User: The target is a putative glucan synthesis protein from Flavobacteriales: MDKIIDKYLDEIITLDLNSRPIKIEPEMADKNADQYQEWNKWFPIKSTVTDKELQELEKEIGYKLPDSYKSFLKHKHFYEFYIAECSFCSHPVNTWRVELMKMIFNDYPSENLIETGRIPFASWSDWGLLCFDTTLKCENFEYPIVLWDHEVYDEFQLQYENFENMMIELAQEHEEQRG

The starting nanobody, numbered sequentially rather than by an antibody scheme, is: QVQLVESGGGLVQPGGSLRLSCAASGFPEPFRRKAVMGWFRQAPGQGLEAVAAINNIFGRTYYADSVKGRFTISRDNSKNTLYLQMNSLRAEDTAVYYCAAKYRPGFFGAGSIDYWGQGTLVTVSS

Backbone model:
Amino acid sequence: MDKIIDKYLDEIITLDLNSRPIKIEPEMADKNADQYQEWNKWFPIKSTVTDKELQELEKEIGYKLPDSYKSFLKHKHFYEFYIAECSFCSHPVNTWRVELMKMIFNDYPSENLIETGRIPFASWSDWGLLCFDTTLKCENFEYPIVLWDHEVYDEFQLQYENFENMMIELAQEHEEQRG
Amino acid sequence: QVQLVESGGGLVQPGGSLRLSCAASGFPEPFRRKAVMGWFRQAPGQGLEAVAAINNIFGRTYYADSVKGRFTISRDNSKNTLYLQMNSLRAEDTAVYYCAAKYRPGFFGAGSIDYWGQGTLVTVSS
Repeated sequence: MDKIIDKYLDEIITLDLNSRPIKIEPEMADKNADQYQEWNKWFPIKSTVTDKELQELEKEIGYKLPDSYKSFLKHKHFYEFYIAECSFCSHPVNTWRVELMKMIFNDYPSENLIETGRIPFASWSDWGLLCFDTTLKCENFEYPIVLWDHEVYDEFQLQYENFENMMIELAQEHEEQRG
Repeated sequence: QVQLVESGGGLVQPGGSLRLSCAASGFPEPFRRKAVMGWFRQAPGQGLEAVAAINNIFGRTYYADSVKGRFTISRDNSKNTLYLQMNSLRAEDTAVYYCAAKYRPGFFGAGSIDYWGQGTLVTVSS
């Protein structure tokens, strides 16, 4: 999984997609550039996420997270990360928890998602959300991943078997879409 | 600063057509490469409804079920302008239409929008 993350983070940098119109946290900033530009360049850094922080997050959301997803959160910090049609929740060094909590509880209808046992963690193709589905059978909290379409509030479509399989399949889908 | 200005709204009979435009300004090149742009609408007394979206990175267009086959979203990158071609208009299409943009790919929902236009009124009545 780490090799997939690094490969596609490096692609974002190579394609010059690693800039944003908002302040960059100093740890993630381009050391060779002024940060008063209209668009500021950022770079991924080794994650500072701890197991204690993840345990606290799990208490707040009311569910265990997959170990594969925790490994993802502990690998690198980034502001933007895309593979194929998947756009991951922003993961900045000092605000990653706030960003994920916003996605789970505030940005989307929680009564259809987290309150029914679906934990959103990424966007799909700008029109859907990828969620861990805690209502489906799995081993060791490695939940299946379902797609929620914001036009069909009570329907979830099984999309991936689990997070690790999703990352492998996203990499394959991304390489097939290369023109 | 990024600004979005809608035009092309007005009064039209059922079955008629309108073309909405959204002129975008203050958009540096990184924004143009990865932005998601689209349209929301709000009928009187109703919440915001996502109508259509277009993404430069994924190269995809998306439509609400209520408008599929009737509306077409498009973008002219040379003019930094977003369009919504609305055909076969119905009374239920009456709303204020808002141009909306996100500076990066992601779910096109009202809570995730970074920039909004002022809105343009579309009235469909006989």

Every structure and binding outcome here is computed, not measured.

The first mutant is G106H in CDR3, where the glycine backbone hydrogen-bonds to target D126. Which is predicted to bind more tightly, the mutant or the starting template?

Advisor: The template, by a wide margin. The mutant has no reliable modelled pose. Glycine may allow a close approach or backbone shape that histidine cannot match.

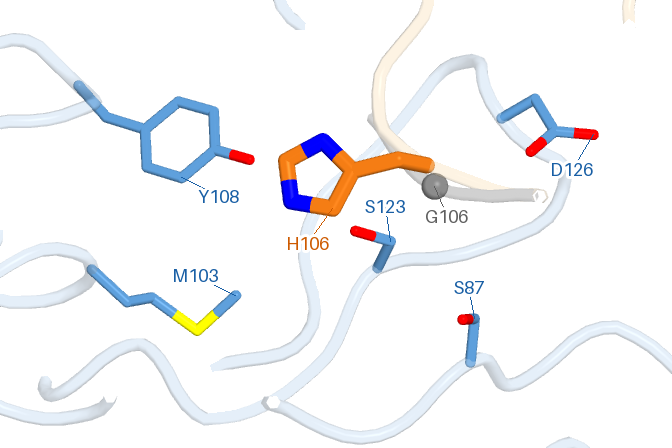
G106H near target S87, M103, Y108, S123 and D126, with the old residue gray, the new one orange and target residues blue. Dashes in these pictures mark polar contacts in a single prediction; the description keeps to bonds found in a majority of the models.

User: Next come F31V in CDR1 and R60S in CDR2. F31 rests against target W39, and R60 forms a salt bridge with target E85. My colleague expects poorer binding. Do the predictions agree?

Advisor: No, predicted binding is much stronger, and this mutant becomes the template. V31 keeps the contact with target W39, now joined by binder F27, while S60 only grazes the target. Binder Y62 gains a hydrogen bond to target H150 and loses one to the S125 backbone, and binder V36 and A53 lose their packing. Smaller side chains may let the loops settle differently, but neither mutation can be credited alone.

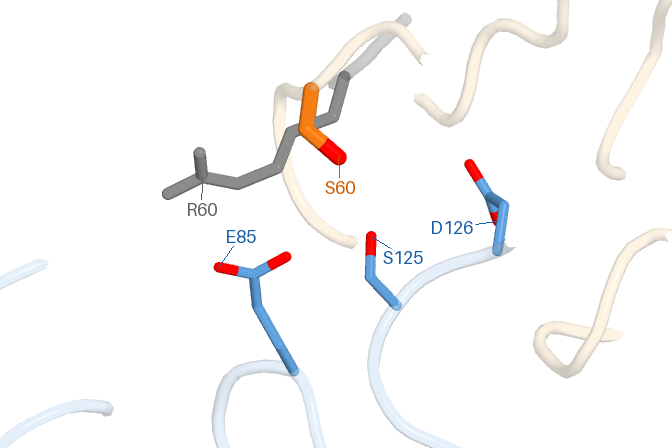
R60S beside target E85, S125 and D126.

User: S60 lightly brushes target E85, S125 and D126, and Y103 in CDR3 lies against target R20, P21 and W39. With S60R and Y103Q, would predicted binding get stronger?

Advisor: No, it is predicted to weaken sharply, with no dependable pose. Losing the aromatic ring, restoring the long arginine, or both could be responsible.

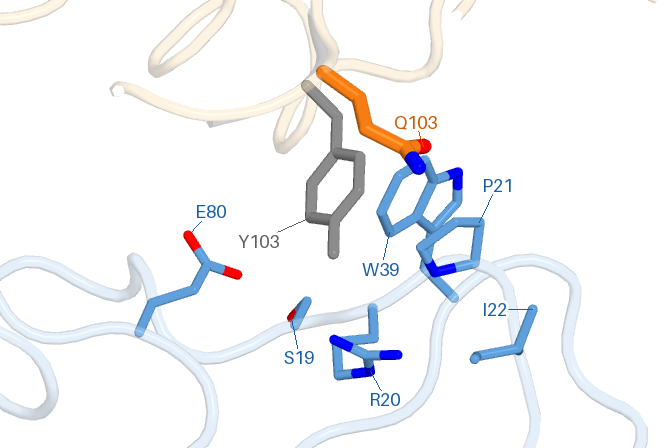
Y103Q among target R20, P21, W39 and E80.

User: R104 in CDR3 leans on target E80. Does R104F reduce the predicted affinity?

Advisor: Yes, greatly. F104 touches target E80, F81 and Y82, and binder Y103 gains a hydrogen bond to E80, so the contacts do not explain the drop. One possibility is that this acidic spot prefers a positively charged neighbor.

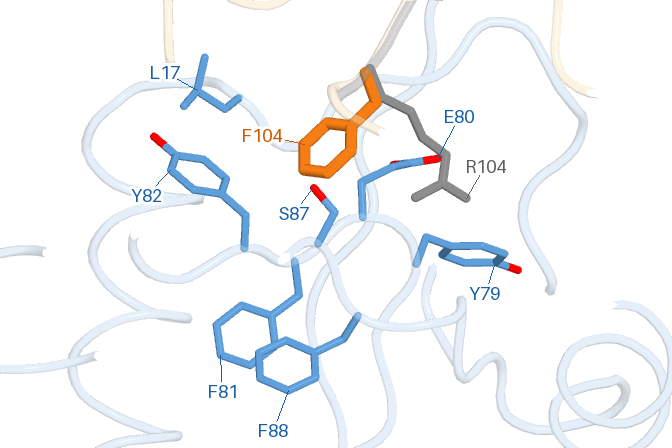
R104F near target E80, F81, Y82 and S87.

User: V31 touches target W39, as does Y103, which also meets target R20 and P21. True or false: V31F with Y103F makes a weaker predicted binder.

Advisor: True, a far weaker one, and its placement is uncertain. Position 103 keeps its ring but loses its hydroxyl, while position 31 regains bulk. Either change might do the damage.

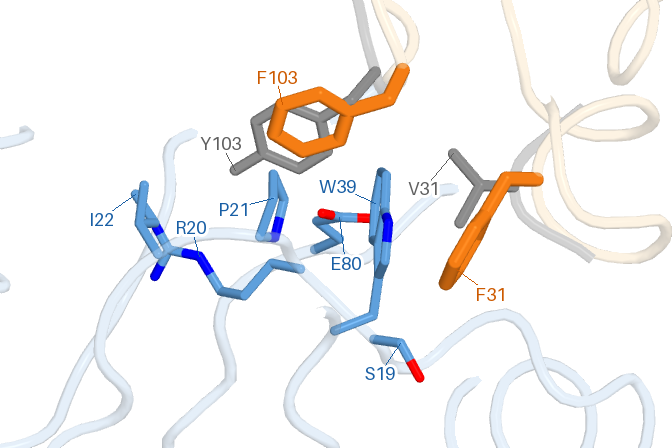
Y103F and V31F around target R20, P21, W39 and E80.

User: F107 in CDR3 nestles among target Y108, W127, G128 and H150, with its backbone hydrogen-bonded to S123. How does F107S alter the interaction?

Advisor: The predicted interaction is diminished. Serine keeps the backbone bond and the contact with target Y108, and adds a hydrogen bond to the G128 backbone. That apparently cannot replace a ring lying against target W127 and H150.

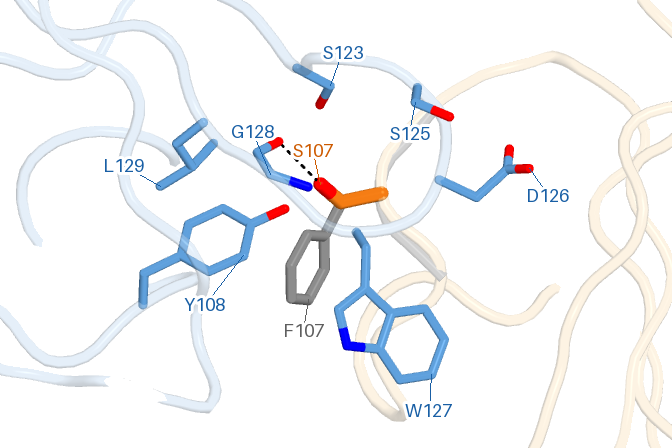
F107S among target Y108, S123, W127 and G128.

User: Y62 in CDR2 sits against target W127 and H150 and hydrogen-bonds to H150 and E151. Compare Y62A with the template: which is expected to bind more tightly?

Advisor: Neither; they look equivalent in the predictions, so the template keeps Y62. Alanine still reaches target W127, and binder A50 now does too. The tyrosine's ring and hydrogen bonds seem to bring little net benefit.

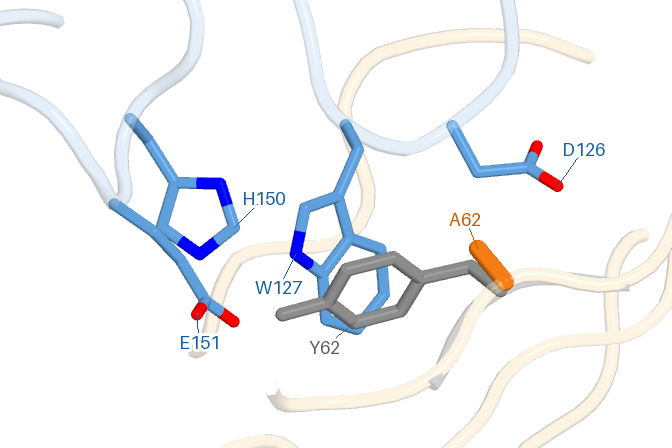
Y62A beside target D126, W127, H150 and E151.

User: Y103A and R104T replace the side chains touching target R20, P21, W39 and E80. Is predicted binding poorer, as my colleague thinks?

Advisor: Yes, much poorer, and no trustworthy pose emerges. The pair removes both an aromatic surface and a positive charge from CDR3, probably loosening its hold, though their shares cannot be separated.

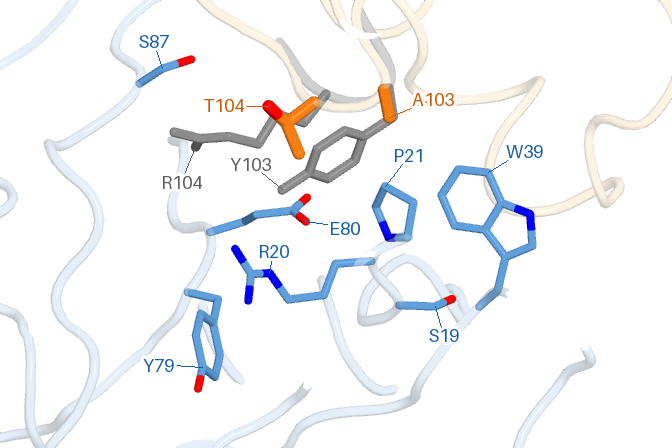
Y103A and R104T near target R20, P21, W39 and E80.

User: P30 in CDR1 contacts target D16, and S60 skims target E85, S125 and D126. If the binder carried P30Y and S60Y, would it bind more strongly?

Advisor: No, computed binding falls steeply, and the pose is too uncertain to read contacts from. Tyrosine might crowd position 60, or losing proline might unsettle CDR1.

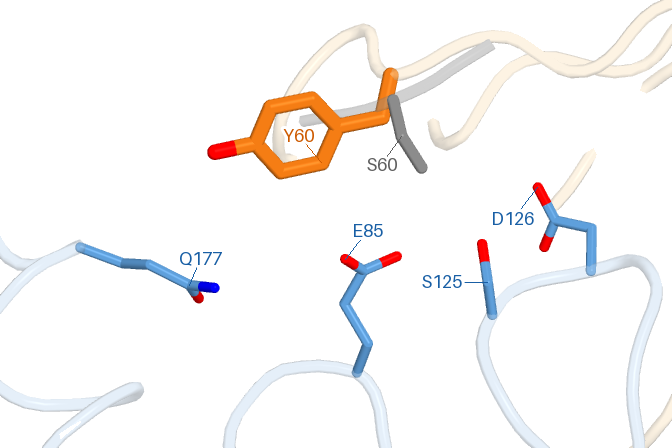
S60Y laid onto the template's pose, near target E85, S125, D126 and Q177.

User: Y62 still contacts target W127, H150 and E151. Does Y62T reduce affinity?

Advisor: No, it raises the predicted affinity, and Y62T joins F31V and R60S in the template. T62 stays against target W127 and hydrogen-bonds to D126. Binder A50 gains contact with target W127, and binder F107 with target L129. Since alanine also brings in A50 without improving the outcome, threonine's new hydrogen bond is a likelier explanation than size alone.

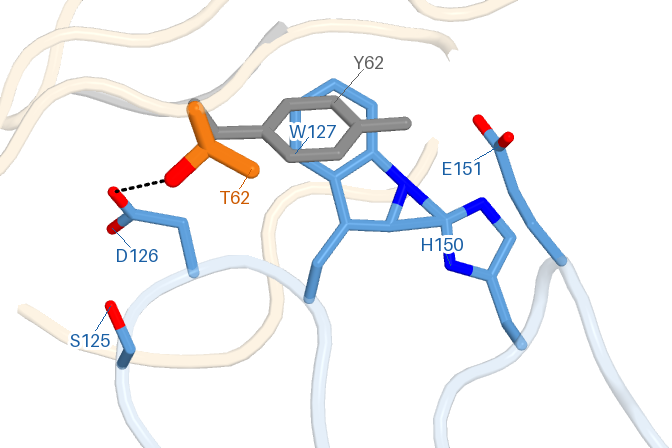
Y62T beside target D126, W127, H150 and E151.

User: In this template, G106 makes only glancing contact with target S87, S123, S125 and D126. What does G106N do to the interaction?

Advisor: It greatly diminishes the predicted interaction and leaves no convincing pose. Asparagine fares like histidine, suggesting that this position needs glycine's tiny size or backbone freedom.

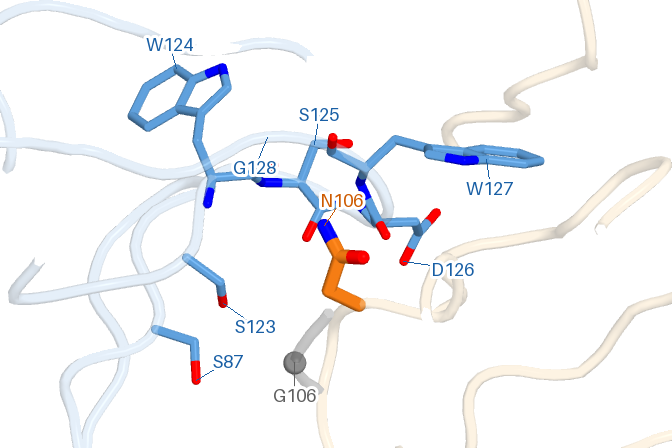
G106N laid onto the template's pose, among target S87, S123, S125 and D126.

User: R33 in CDR1 hydrogen-bonds to the backbone of target L15 and lies along L17. True or false: R33P weakens binding.

Advisor: True, predicted binding becomes much weaker. P33 makes no lasting contact with the target. Proline lacks arginine's reach and hydrogen-bond donors, and it may also distort the loop.

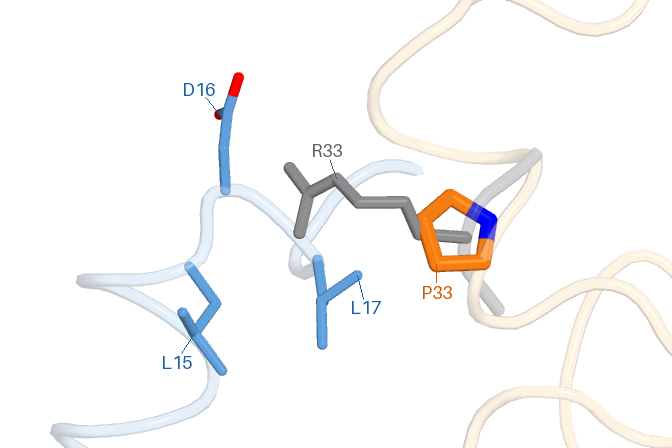
R33P beside target L15, D16 and L17.

User: F107 now touches target Y108, W127, G128, L129 and H150. Which binds more tightly, F107N or the template?

Advisor: The template is predicted to bind far more tightly. N107 loses all those contacts and merely brushes target D126. As with serine, a small polar side chain seems a poor match for this largely aromatic patch.

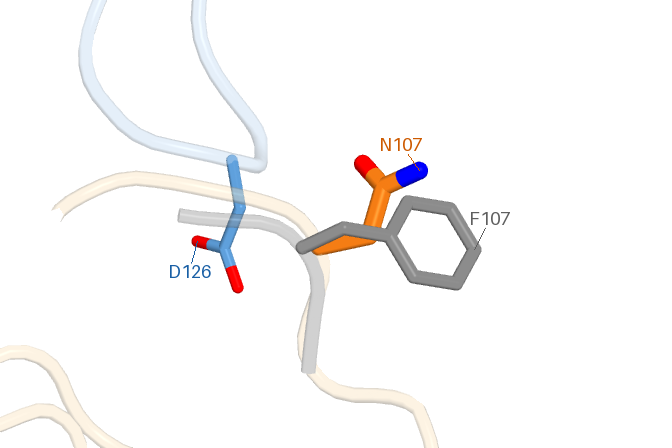
F107N near target D126, with the template laid onto the mutant's pose.

User: The next mutant pairs F107Y, at that same patch, with S60D, where serine sits loosely by target E85, S125 and D126. My colleague suspects weaker binding. What is your opinion?

Advisor: The predictions side with your colleague, showing a large loss. D60 hydrogen-bonds to target S125 but puts a negative charge near E85. Y107 retains target Y108, W127 and H150 and gains a backbone bond to S123, but loses G128 and L129. Charge repulsion, an awkward extra hydroxyl, or both could account for it.

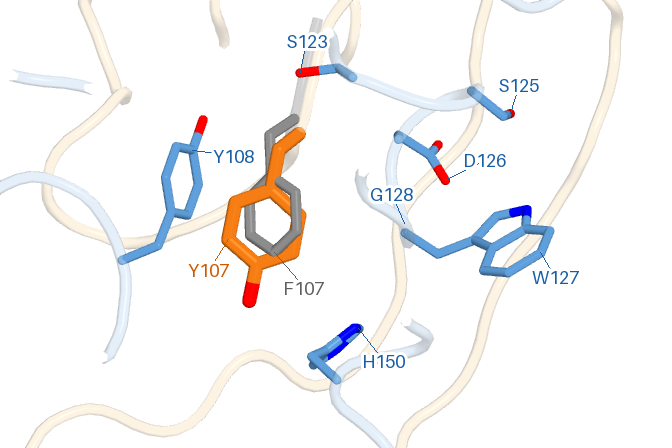
F107Y among target Y108, S123, W127, G128 and H150.

User: Given S60's faint contact with target E85, S125 and D126, would S60T strengthen binding?

Advisor: Yes, modelled binding gets stronger, and T60 enters the template. Threonine touches the same residues just as lightly, so the contacts offer no explanation. Its branched side chain might help steady CDR2.

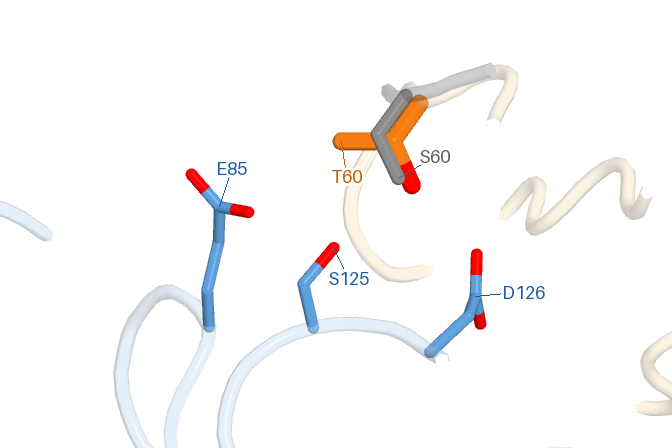
S60T beside target E85, S125 and D126.

User: G26 in CDR1 just grazes target W39, while R33 holds target L15 and L17. Do G26I and R33L together reduce affinity?

Advisor: Yes, they reduce the predicted affinity. Neither new residue keeps a stable contact with the target. Like proline, leucine cannot supply arginine's side-chain hydrogen bond, though G26I may also contribute.

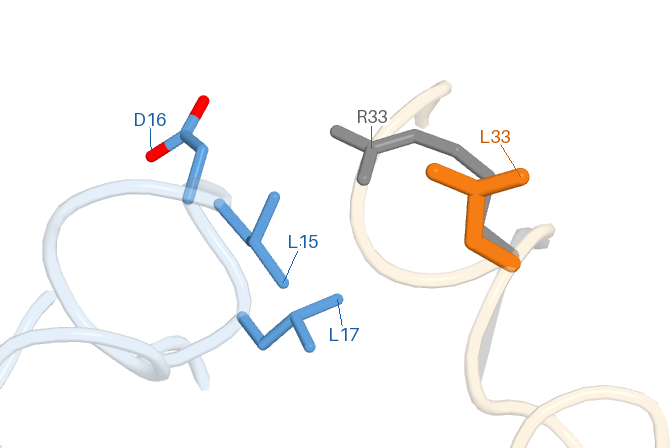
R33L beside target L15, D16 and L17.

User: Which design ranks best overall, and what does this target want from a binder?

Advisor: The best carries F31V, R60T and Y62T relative to the start, and is predicted to bind far better: QVQLVESGGGLVQPGGSLRLSCAASGFPEPVRRKAVMGWFRQAPGQGLEAVAAINNIFGTTTYADSVKGRFTISRDNSKNTLYLQMNSLRAEDTAVYYCAAKYRPGFFGAGSIDYWGQGTLVTVSS

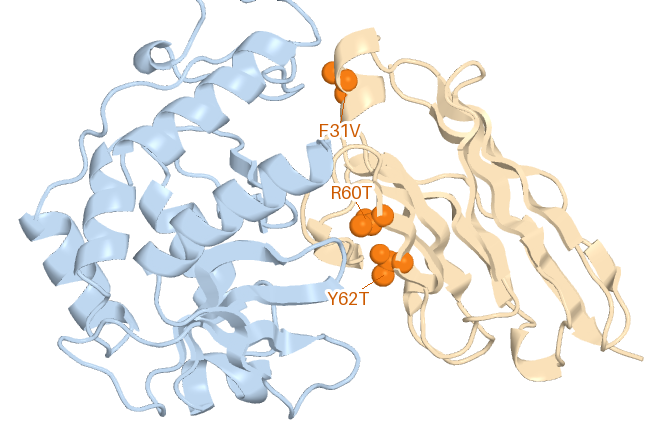
The final complex, with the target pale blue, the binder pale orange and side chains that differ from the start as orange spheres.

In CDR3, the predictions favor phenylalanine at 107 against target Y108, W127, L129 and H150, glycine at 106, and arginine at 104 beside target E80. They also favor keeping Y103 against target R20, P21 and W39, although that evidence comes only from paired mutations.

In CDR1, the preferred design places F27, P28 and V31 around target W39, with R33 reaching the backbone of target L15. In CDR2, it has compact threonines at 60 and 62, the latter hydrogen-bonding to target D126. Binder K34 forms a salt bridge with target E80, binder F58 covers target Y82 and A84, and binder N55 and the F108 backbone bond to target D126, though no mutant tests these positions.

The predictions argue against adding a side chain at 106, small polar residues at 107, phenylalanine at 104 and proline at 33. Less certainly, since those mutations come in pairs, they also disfavor bulky or charged residues at 60.